# Nanobody substitutions against an MmcQ/YjbR family protein

The nanobody covers a largely helical surface of its target, an MmcQ/YjbR family DNA-binding protein from Enterobacterales. Leucines, alanines and a tyrosine lie there among charged and polar side chains.

Target sequence: MTNSDLLTYCMSKPGAEQSVHSDWKATQIKSNGVLFAMVHEVKGRPAVSLKSTPALAELLREEHNDIFPSQHLNKSHWSTLYLDGSLKDSQIYYLVDASFDQIATVK

Starting nanobody sequence: QLQLVESGGGLVQAGGSMRLSCAASRNDIFIYSGWHRQAPGKQRELVAKILAGETSYADSVKGRFTISRDNTKNTVYLQMNSLKVEDTAVYYCAALGVYSESFYWGQGTQVTVSS

Co-folded model of the target and the binder:
Amino acid sequence: MTNSDLLTYCMSKPGAEQSVHSDWKATQIKSNGVLFAMVHEVKGRPAVSLKSTPALAELLREEHNDIFPSQHLNKSHWSTLYLDGSLKDSQIYYLVDASFDQIATVK
Amino acid sequence: QLQLVESGGGLVQAGGSMRLSCAASRNDIFIYSGWHRQAPGKQRELVAKILAGETSYADSVKGRFTISRDNTKNTVYLQMNSLKVEDTAVYYCAALGVYSESFYWGQGTQVTVSS
Repeated sequence: MTNSDLLTYCMSKPGAEQSVHSDWKATQIKSNGVLFAMVHEVKGRPAVSLKSTPALAELLREEHNDIFPSQHLNKSHWSTLYLDGSLKDSQIYYLVDASFDQIATVK
Repeated sequence: QLQLVESGGGLVQAGGSMRLSCAASRNDIFIYSGWHRQAPGKQRELVAKILAGETSYADSVKGRFTISRDNTKNTVYLQMNSLKVEDTAVYYCAALGVYSESFYWGQGTQVTVSS
């Protein structure tokens, strides 16, 4: 999928707002002030950083060689994955949903 | 406390079929659901899994076994067809939810395939 496809999906989440982090050259997507996705590039490839428990992060990194700890965010809870990598689009959407659910203390 | 309870095991003739069930005690969002097995004197091995909506199988069972999930019943199934004596083992279900700090495991159900 493209960065535009992913941004559209993330922005469909309740309360989603985006902003640019200029130092990291990344688009942050937050719901009610809480970050759940960060869209950027790694080595010229489209990528997203998503939140999970450490147990899920370890599972994903063991199953996919192209999933790795975030450079900028907490490494035990945040993993970076390529949008053009080993995951299918359906799996990427599933992981966005999982990241949003981590922060879904809904107001 | 989340608990996983396996059922459906028992004795079956080679070439037969059997369906295992794994019921979760509450409705969680599971990113991982899987079946593992342990034969006497051997290490536990993965049989089939669902990870982020995608299924995969051990080579030894591919084409004979099917994993599925019914989210309305919080239940994962293993349909086992064309059973072989080599499939004799204790079968364990495992799950990891999006909020889980560790994997959950069932107590196991015995499957015995006689020739």

Every structure and every statement about binding comes from computation, with nothing measured. Numbering runs sequentially along each chain, not by an antibody scheme. Target residues are identified as such, and all others are the binder's. Each mutant is built on and compared with the incumbent, the best design so far.

## Glutamate 54 to tryptophan, glutamate 101 to glutamine

Glu54 in CDR2 forms a salt bridge with target Lys88, hydrogen-bonds to target Ser90 and rests against target Gln91. Glu101 in CDR3 only grazes the target.

Predicted binding is much weaker, and the starting design stays. The mutant has no reliable pose to inspect, though trading a charge pair for a bulky ring is a plausible cost.

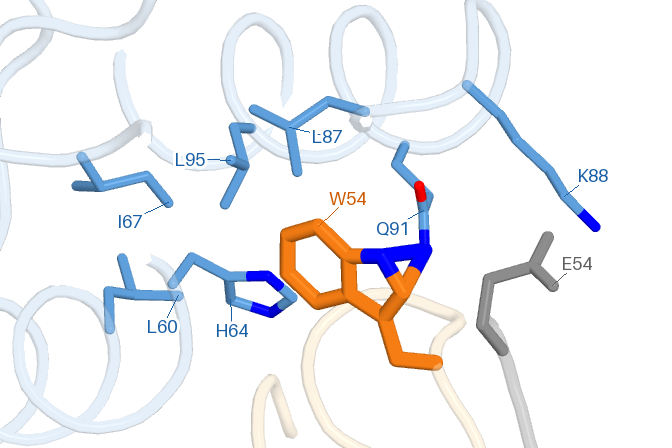
Glutamate 54 to tryptophan near target Lys88 and Gln91, with the old side chain gray, the new one orange and target residues blue. Each close-up shows one of several predicted models, with close polar atoms joined by dashes; the text counts only contacts that most of the models share.

## Isoleucine 31 to valine, leucine 96 to phenylalanine

Ile31 in CDR1 touches target Leu56 and Tyr94. Leu96 in CDR3 covers target Ala55, Leu56 and Leu59.

Predicted affinity is higher, so both substitutions carry forward. Val31 keeps target Leu56 but leaves the tyrosine, Phe96 covers the same hydrophobic patch as before, and Ala52 gains target Leu95. The pair may fit better together, although CDR3 loses backbone hydrogen bonds.

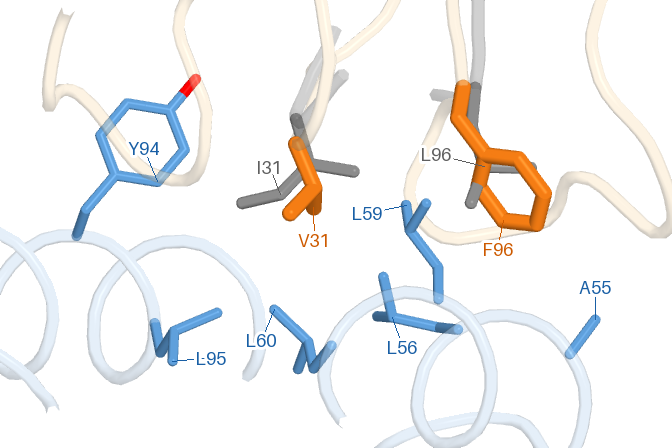
Leucine 96 to phenylalanine and isoleucine 31 to valine, with target Leu56, Leu59 and Tyr94.

## Tyrosine 99 to serine, serine 100 to tyrosine

In CDR3, Tyr99 lies against target Gln102 and hydrogen-bonds to its backbone, while Ser100 brushes target Thr53 and Ala55.

The swap gives weaker predicted binding and is dropped. Neither new residue holds a steady contact, suggesting that the relocated ring finds no useful surface.

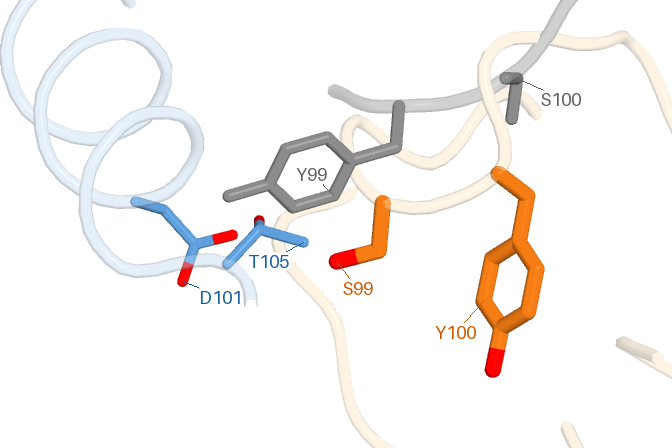
Tyrosine 99 to serine and serine 100 to tyrosine near target Asp101 and Thr105, with the old binder overlaid on the new pose.

## Threonine 55 to proline, phenylalanine 103 to methionine

Thr55 in CDR2 has no lasting contact with the target. Phe103 in CDR3 leans on target Leu59.

This mutant becomes the incumbent, with stronger predicted binding. Pro55 stays off the target, and Met103 only skims the leucine. Tyr32 gains contact with target Glu63 and Tyr99 hydrogen-bonds to target Asp101, while Glu54 loses its salt bridge. Proline may stiffen the loop, but the contacts give no clear explanation.

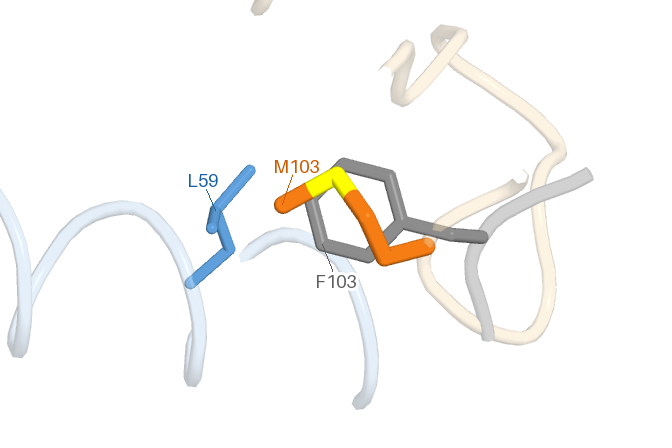
Phenylalanine 103 to methionine beside target Leu59.

## Alanine 52 to methionine, tyrosine 99 to histidine

Ala52 in CDR2 nestles among target Gln91, Tyr94 and Leu95. Tyr99 hydrogen-bonds to target Asp101 and touches target Gln102.

Predicted affinity is lower, and the incumbent stands. Met52 additionally reaches target Leu60, His64 and Leu87, and His99 hydrogen-bonds to target Asp101 and Thr105. However, Leu51 loses its backbone hydrogen bond to target Gln91, so the longer methionine may be displacing CDR2.

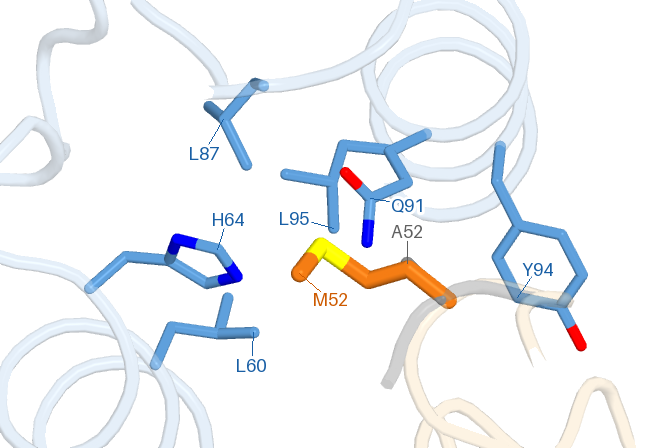
Alanine 52 to methionine among target Leu60, Gln91, Tyr94 and Leu95.

## Isoleucine 29 to asparagine, leucine 51 to phenylalanine, phenylalanine 96 to leucine

Ile29 in CDR1 rests on target Tyr94 and Asp101. Leu51 in CDR2 meets target Glu63, and Phe96 covers target Ala55, Leu56 and Leu59.

With weaker predicted binding, the mutant is set aside. Asn29 hydrogen-bonds to target Tyr94, Phe51 shifts to target Leu59 and Leu60, and Leu96 keeps its predecessor's partners. Lost nonpolar packing at position 29 may be the cost, though no substitution is isolated.

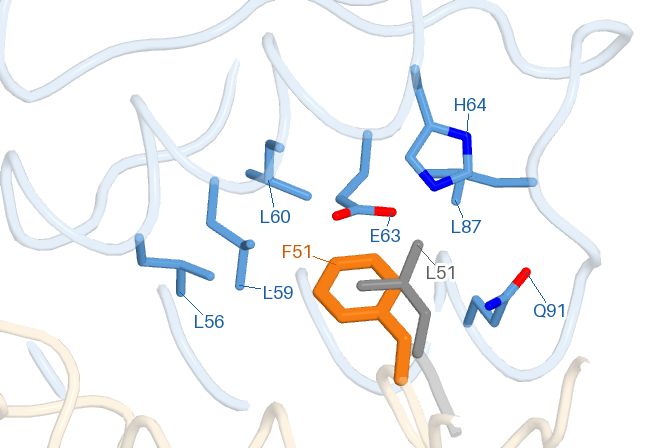
Leucine 51 to phenylalanine near target Leu59, Leu60 and Glu63.

## Valine 31 to proline, tyrosine 99 to serine

Val31 contacts target Leu56, and Tyr99 engages target Asp101 and Gln102.

Predicted affinity is far lower, and neither substitution is kept. The binder cannot be placed with confidence. Proline removes a backbone NH and restricts the chain, which could distort CDR1.

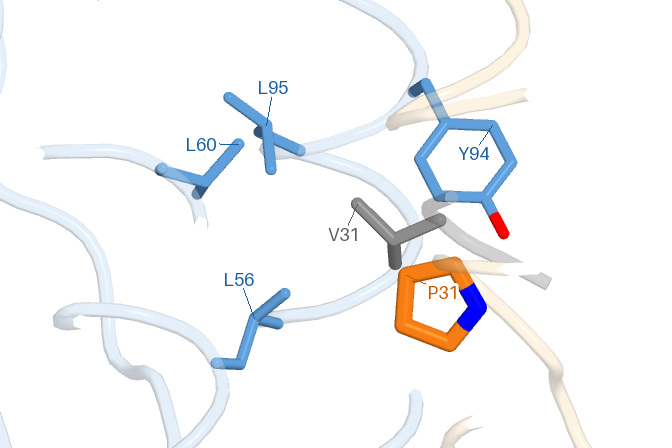
Valine 31 to proline near target Leu56, Leu60 and Tyr94.

## Phenylalanine 30 to tyrosine, tyrosine 32 to tryptophan, tyrosine 99 to glycine

In CDR1, Phe30 makes a backbone hydrogen bond to target Tyr94, and Tyr32 touches target Glu63. Tyr99 still engages target Asp101 and Gln102.

Predicted binding is stronger, and all three substitutions enter the incumbent. Tyr30 preserves the backbone bond, while Trp32 spans target Leu59 and Glu63 and hydrogen-bonds to the latter. Gly99 lets go of the target, but Ser100 regains a backbone bond to target Thr53. An indole, with its broad face and NH donor, plausibly suits a leucine beside a carboxylate, although the credit belongs to the set.

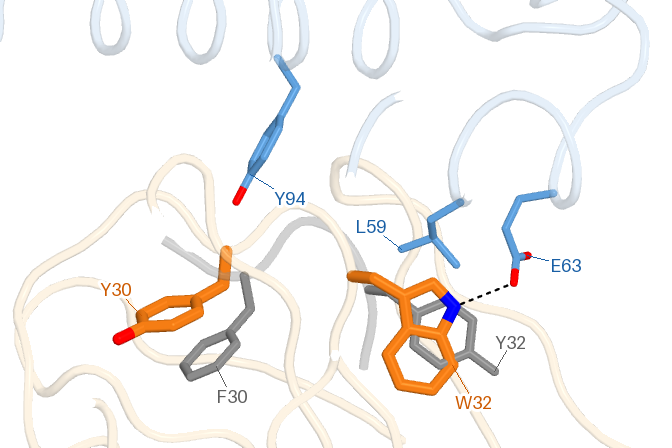
Tyrosine 32 to tryptophan and phenylalanine 30 to tyrosine, with target Leu59, Glu63 and Tyr94.

## Tryptophan 32 to arginine, glutamate 54 to glutamine

Trp32 lies across target Leu59 and Glu63, and Glu54 against target Lys88 and Gln91.

The incumbent holds, since the mutant's predicted affinity is lower. Both new residues keep those partners, and Arg32 forms a salt bridge with target Glu63, but Leu51 and Met103 lose packing. The new charge pair may not repay the loss of the ring, or of a negative charge near target Lys88.

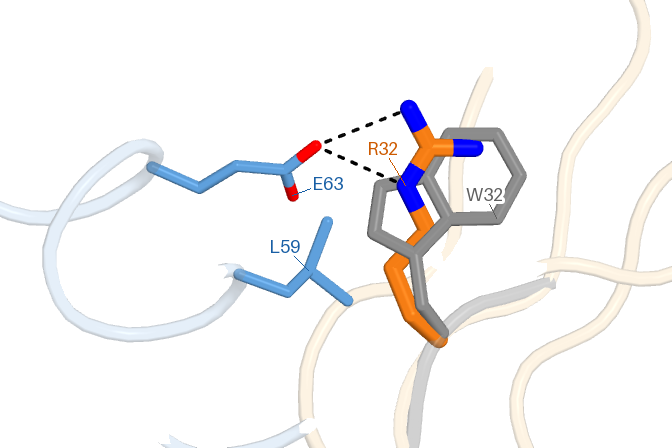
Tryptophan 32 to arginine beside target Leu59 and Glu63.

## Leucine 51 to tyrosine, glutamate 54 to alanine

Leu51 touches target Glu63 and makes a backbone bond to target Gln91. Glu54 contacts target Lys88 and Gln91.

Much weaker predicted binding rules out this pair. Tyr51 adds target Leu60 and a hydrogen bond to target His64, while Ala54 loses target Lys88 and Trp32 stops packing against target Glu63. Either accommodating the hydroxyl or shortening residue 54 could be costly.

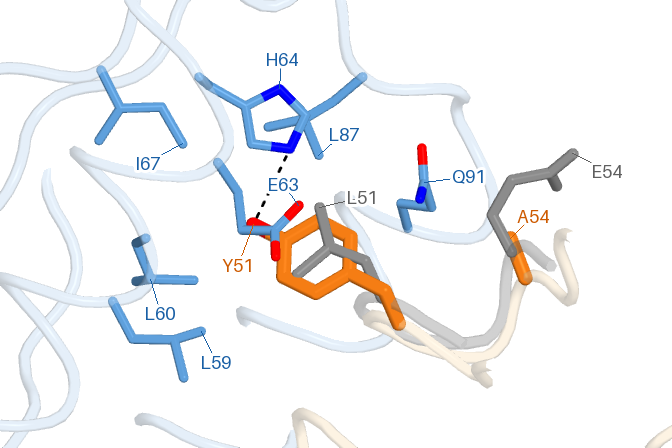
Leucine 51 to tyrosine and glutamate 54 to alanine, with target Glu63, His64 and Gln91.

## Isoleucine 29 to asparagine, phenylalanine 96 to leucine

Ile29 now covers target Tyr94, Ala98 and Asp101. Phe96 sits on target Ala55, Leu56 and Leu59.

Predicted affinity is much lower, leaving the incumbent in place. Asn29 again exchanges packing for a hydrogen bond to target Tyr94, and Leu96 misses target Leu59. Both mutants containing Asn29 fare poorly, which suggests that a small amide cannot replace the hydrophobic cover.

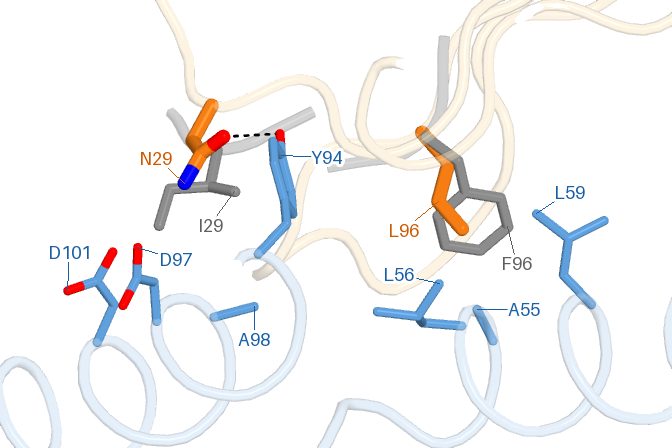
Phenylalanine 96 to leucine and isoleucine 29 to asparagine, with target Leu59, Tyr94 and Ala98.

## Lysine 49 to asparagine, phenylalanine 96 to isoleucine

Lys49 in CDR2 forms a salt bridge with target Glu63, and Phe96 occupies its hydrophobic patch.

The mutant is discarded for far weaker predicted binding. Asn49 offers the glutamate only a neutral hydrogen bond, Ile96 falls short of target Leu59, and Ile29 slips off target Ala98 and Asp101. Lost charge and lost packing may both contribute.

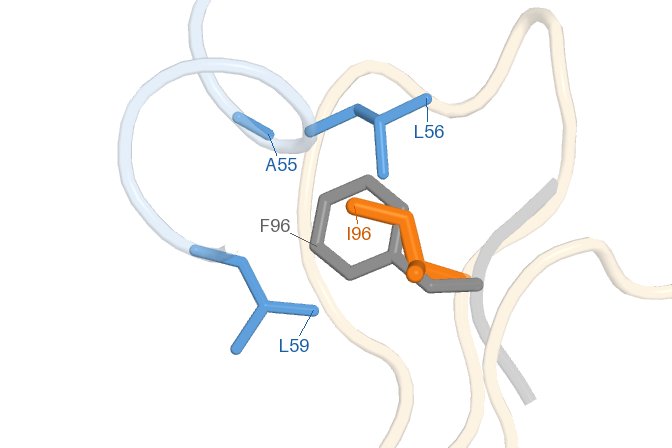
Phenylalanine 96 to isoleucine beside target Ala55, Leu56 and Leu59.

## Lysine 49 to alanine, glutamate 54 to glutamine

Lys49 pairs with target Glu63, while Glu54 rests on target Lys88 and Gln91.

Predicted binding is far weaker, and the incumbent remains. Ala49 makes no stable contact, whereas Gln54 keeps both neighbours. The missing salt bridge, shared with the previous mutant, is the likelier cause.

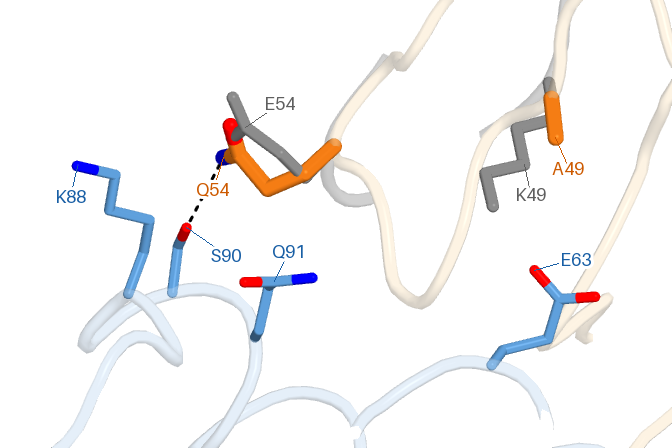
Glutamate 54 to glutamine and lysine 49 to alanine, with target Glu63, Lys88 and Gln91.

## Tyrosine 30 to leucine, leucine 51 to phenylalanine

Tyr30 and Leu51 make backbone hydrogen bonds to target Tyr94 and Gln91 respectively. Leu51 also touches target Glu63.

Predicted affinity is about unchanged, so the incumbent is retained. Both bonds survive, and Phe51 adds target Leu60. Reliance on the backbone may explain why these side chains can be exchanged.

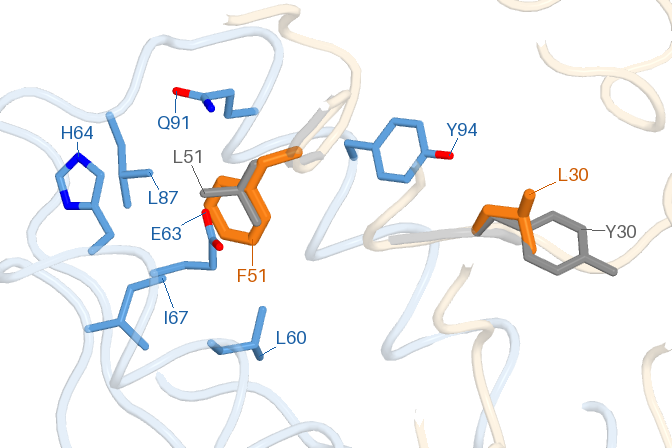
Leucine 51 to phenylalanine and tyrosine 30 to leucine, with target Leu60, Gln91 and Tyr94.

## Aspartate 28 to isoleucine, alanine 52 to aspartate, valine 98 to leucine

Asp28 in CDR1 sits near the like charge of target Asp101. Ala52 fits against target Gln91, Tyr94 and Leu95, and Val98 in CDR3 against target Ala98 and Gln102.

This set has far lower predicted affinity and is dropped. No trustworthy pose emerges. Burying a carboxylate at position 52 could outweigh any relief of repulsion, and Leu98 may also fit poorly.

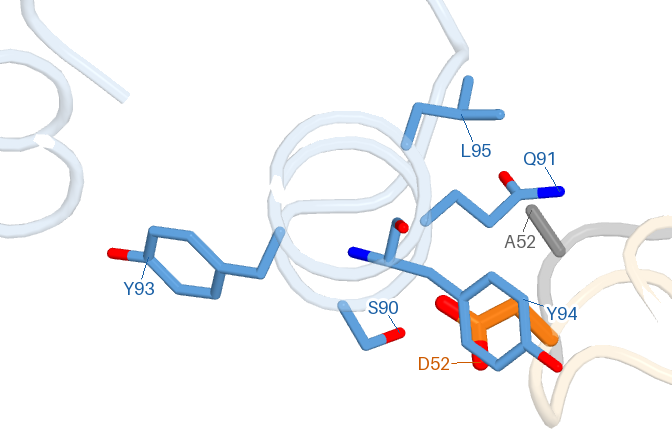
Alanine 52 to aspartate near target Gln91, Tyr94 and Leu95, with the mutant overlaid on the earlier design's pose.

## Leucine 51 to phenylalanine, phenylalanine 96 to leucine

Leu51 meets target Glu63 and Gln91, and Phe96 covers target Ala55, Leu56 and Leu59.

Predicted binding stays roughly level, and the incumbent is kept. Those contacts persist, with Phe51 adding target Leu60. The same pair fared worse alongside Asn29, which further implicates the asparagine, albeit on an earlier incumbent.

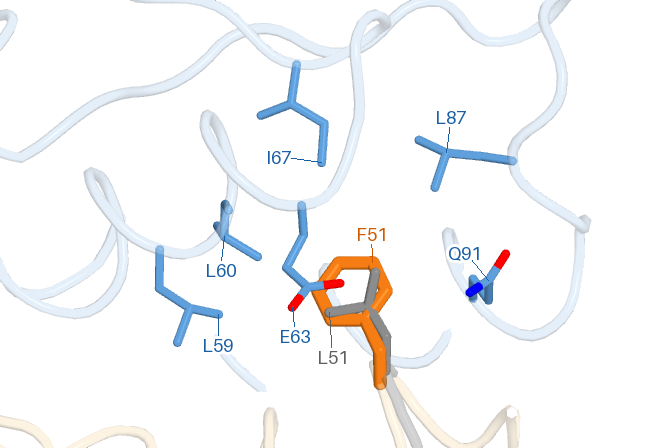
Leucine 51 to phenylalanine near target Leu60, Glu63 and Gln91.

## Alanine 52 to threonine, glycine 53 to methionine, valine 98 to leucine

Ala52 sits among target Gln91, Tyr94 and Leu95, with neighbouring Gly53 just grazing the tyrosine. Val98 touches target Ala98 and Gln102.

Predicted affinity is much lower, and nothing carries forward. Thr52 adds a hydrogen bond to target Gln91 and Met53 lies on target Tyr94, but Leu98 loses target Gln102 and Ile29 leaves target Ala98 and Asp101. Added bulk may shift the binder along this helix.

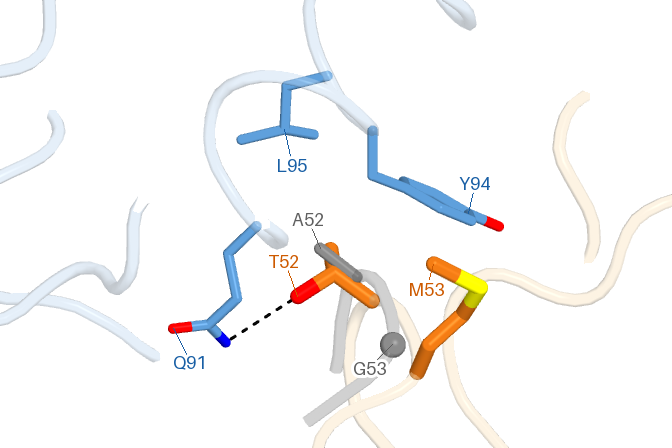
Alanine 52 to threonine and glycine 53 to methionine, with target Gln91, Tyr94 and Leu95.

## The final design and what the target favors

The best design is the incumbent carrying Tyr30, Val31, Trp32, Pro55, Phe96, Gly99 and Met103. Its predicted binding is far stronger than the starting design's, and its interface is modelled with confidence.

Final sequence: QLQLVESGGGLVQAGGSMRLSCAASRNDIYVWSGWHRQAPGKQRELVAKILAGEPSYADSVKGRFTISRDNTKNTVYLQMNSLKVEDTAVYYCAAFGVGSESMYWGQGTQVTVSS

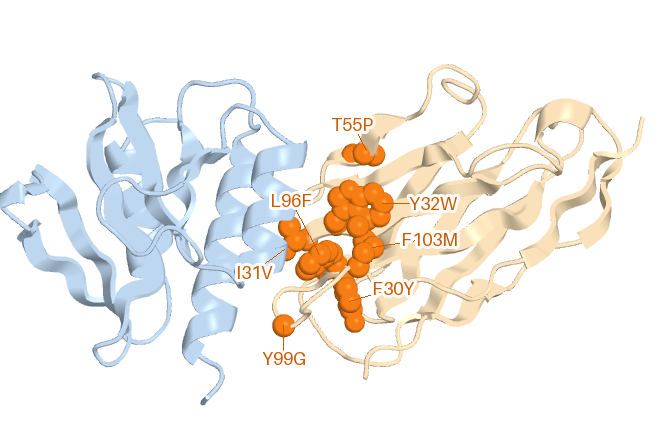
The whole final complex, with the target pale blue, the binder pale orange and side chains that differ from the start as orange spheres.

Because substitutions come in groups, preferences at single positions are inferences. Around target Leu56, Leu59 and Glu63, the predictions favor hydrophobic cover with a positive partner for the glutamate: valine at binder position 31, tryptophan at 32, lysine at 49, and phenylalanine or leucine at 96. From target Lys88 to Gln102, they favor nonpolar Ile29, small Ala52 and Gly53, acidic Glu54 and compact Val98. Binder positions 30 and 51 supply backbone hydrogen bonds and accept some hydrophobic exchange, while 99 can do without a side chain.

The predictions disfavor designs that remove the charge at binder position 49 or 54, enlarge 52, or place asparagine at 29, proline at 31 or tyrosine at 51. They favor preserving a close fit across the whole site over adding contacts at one spot.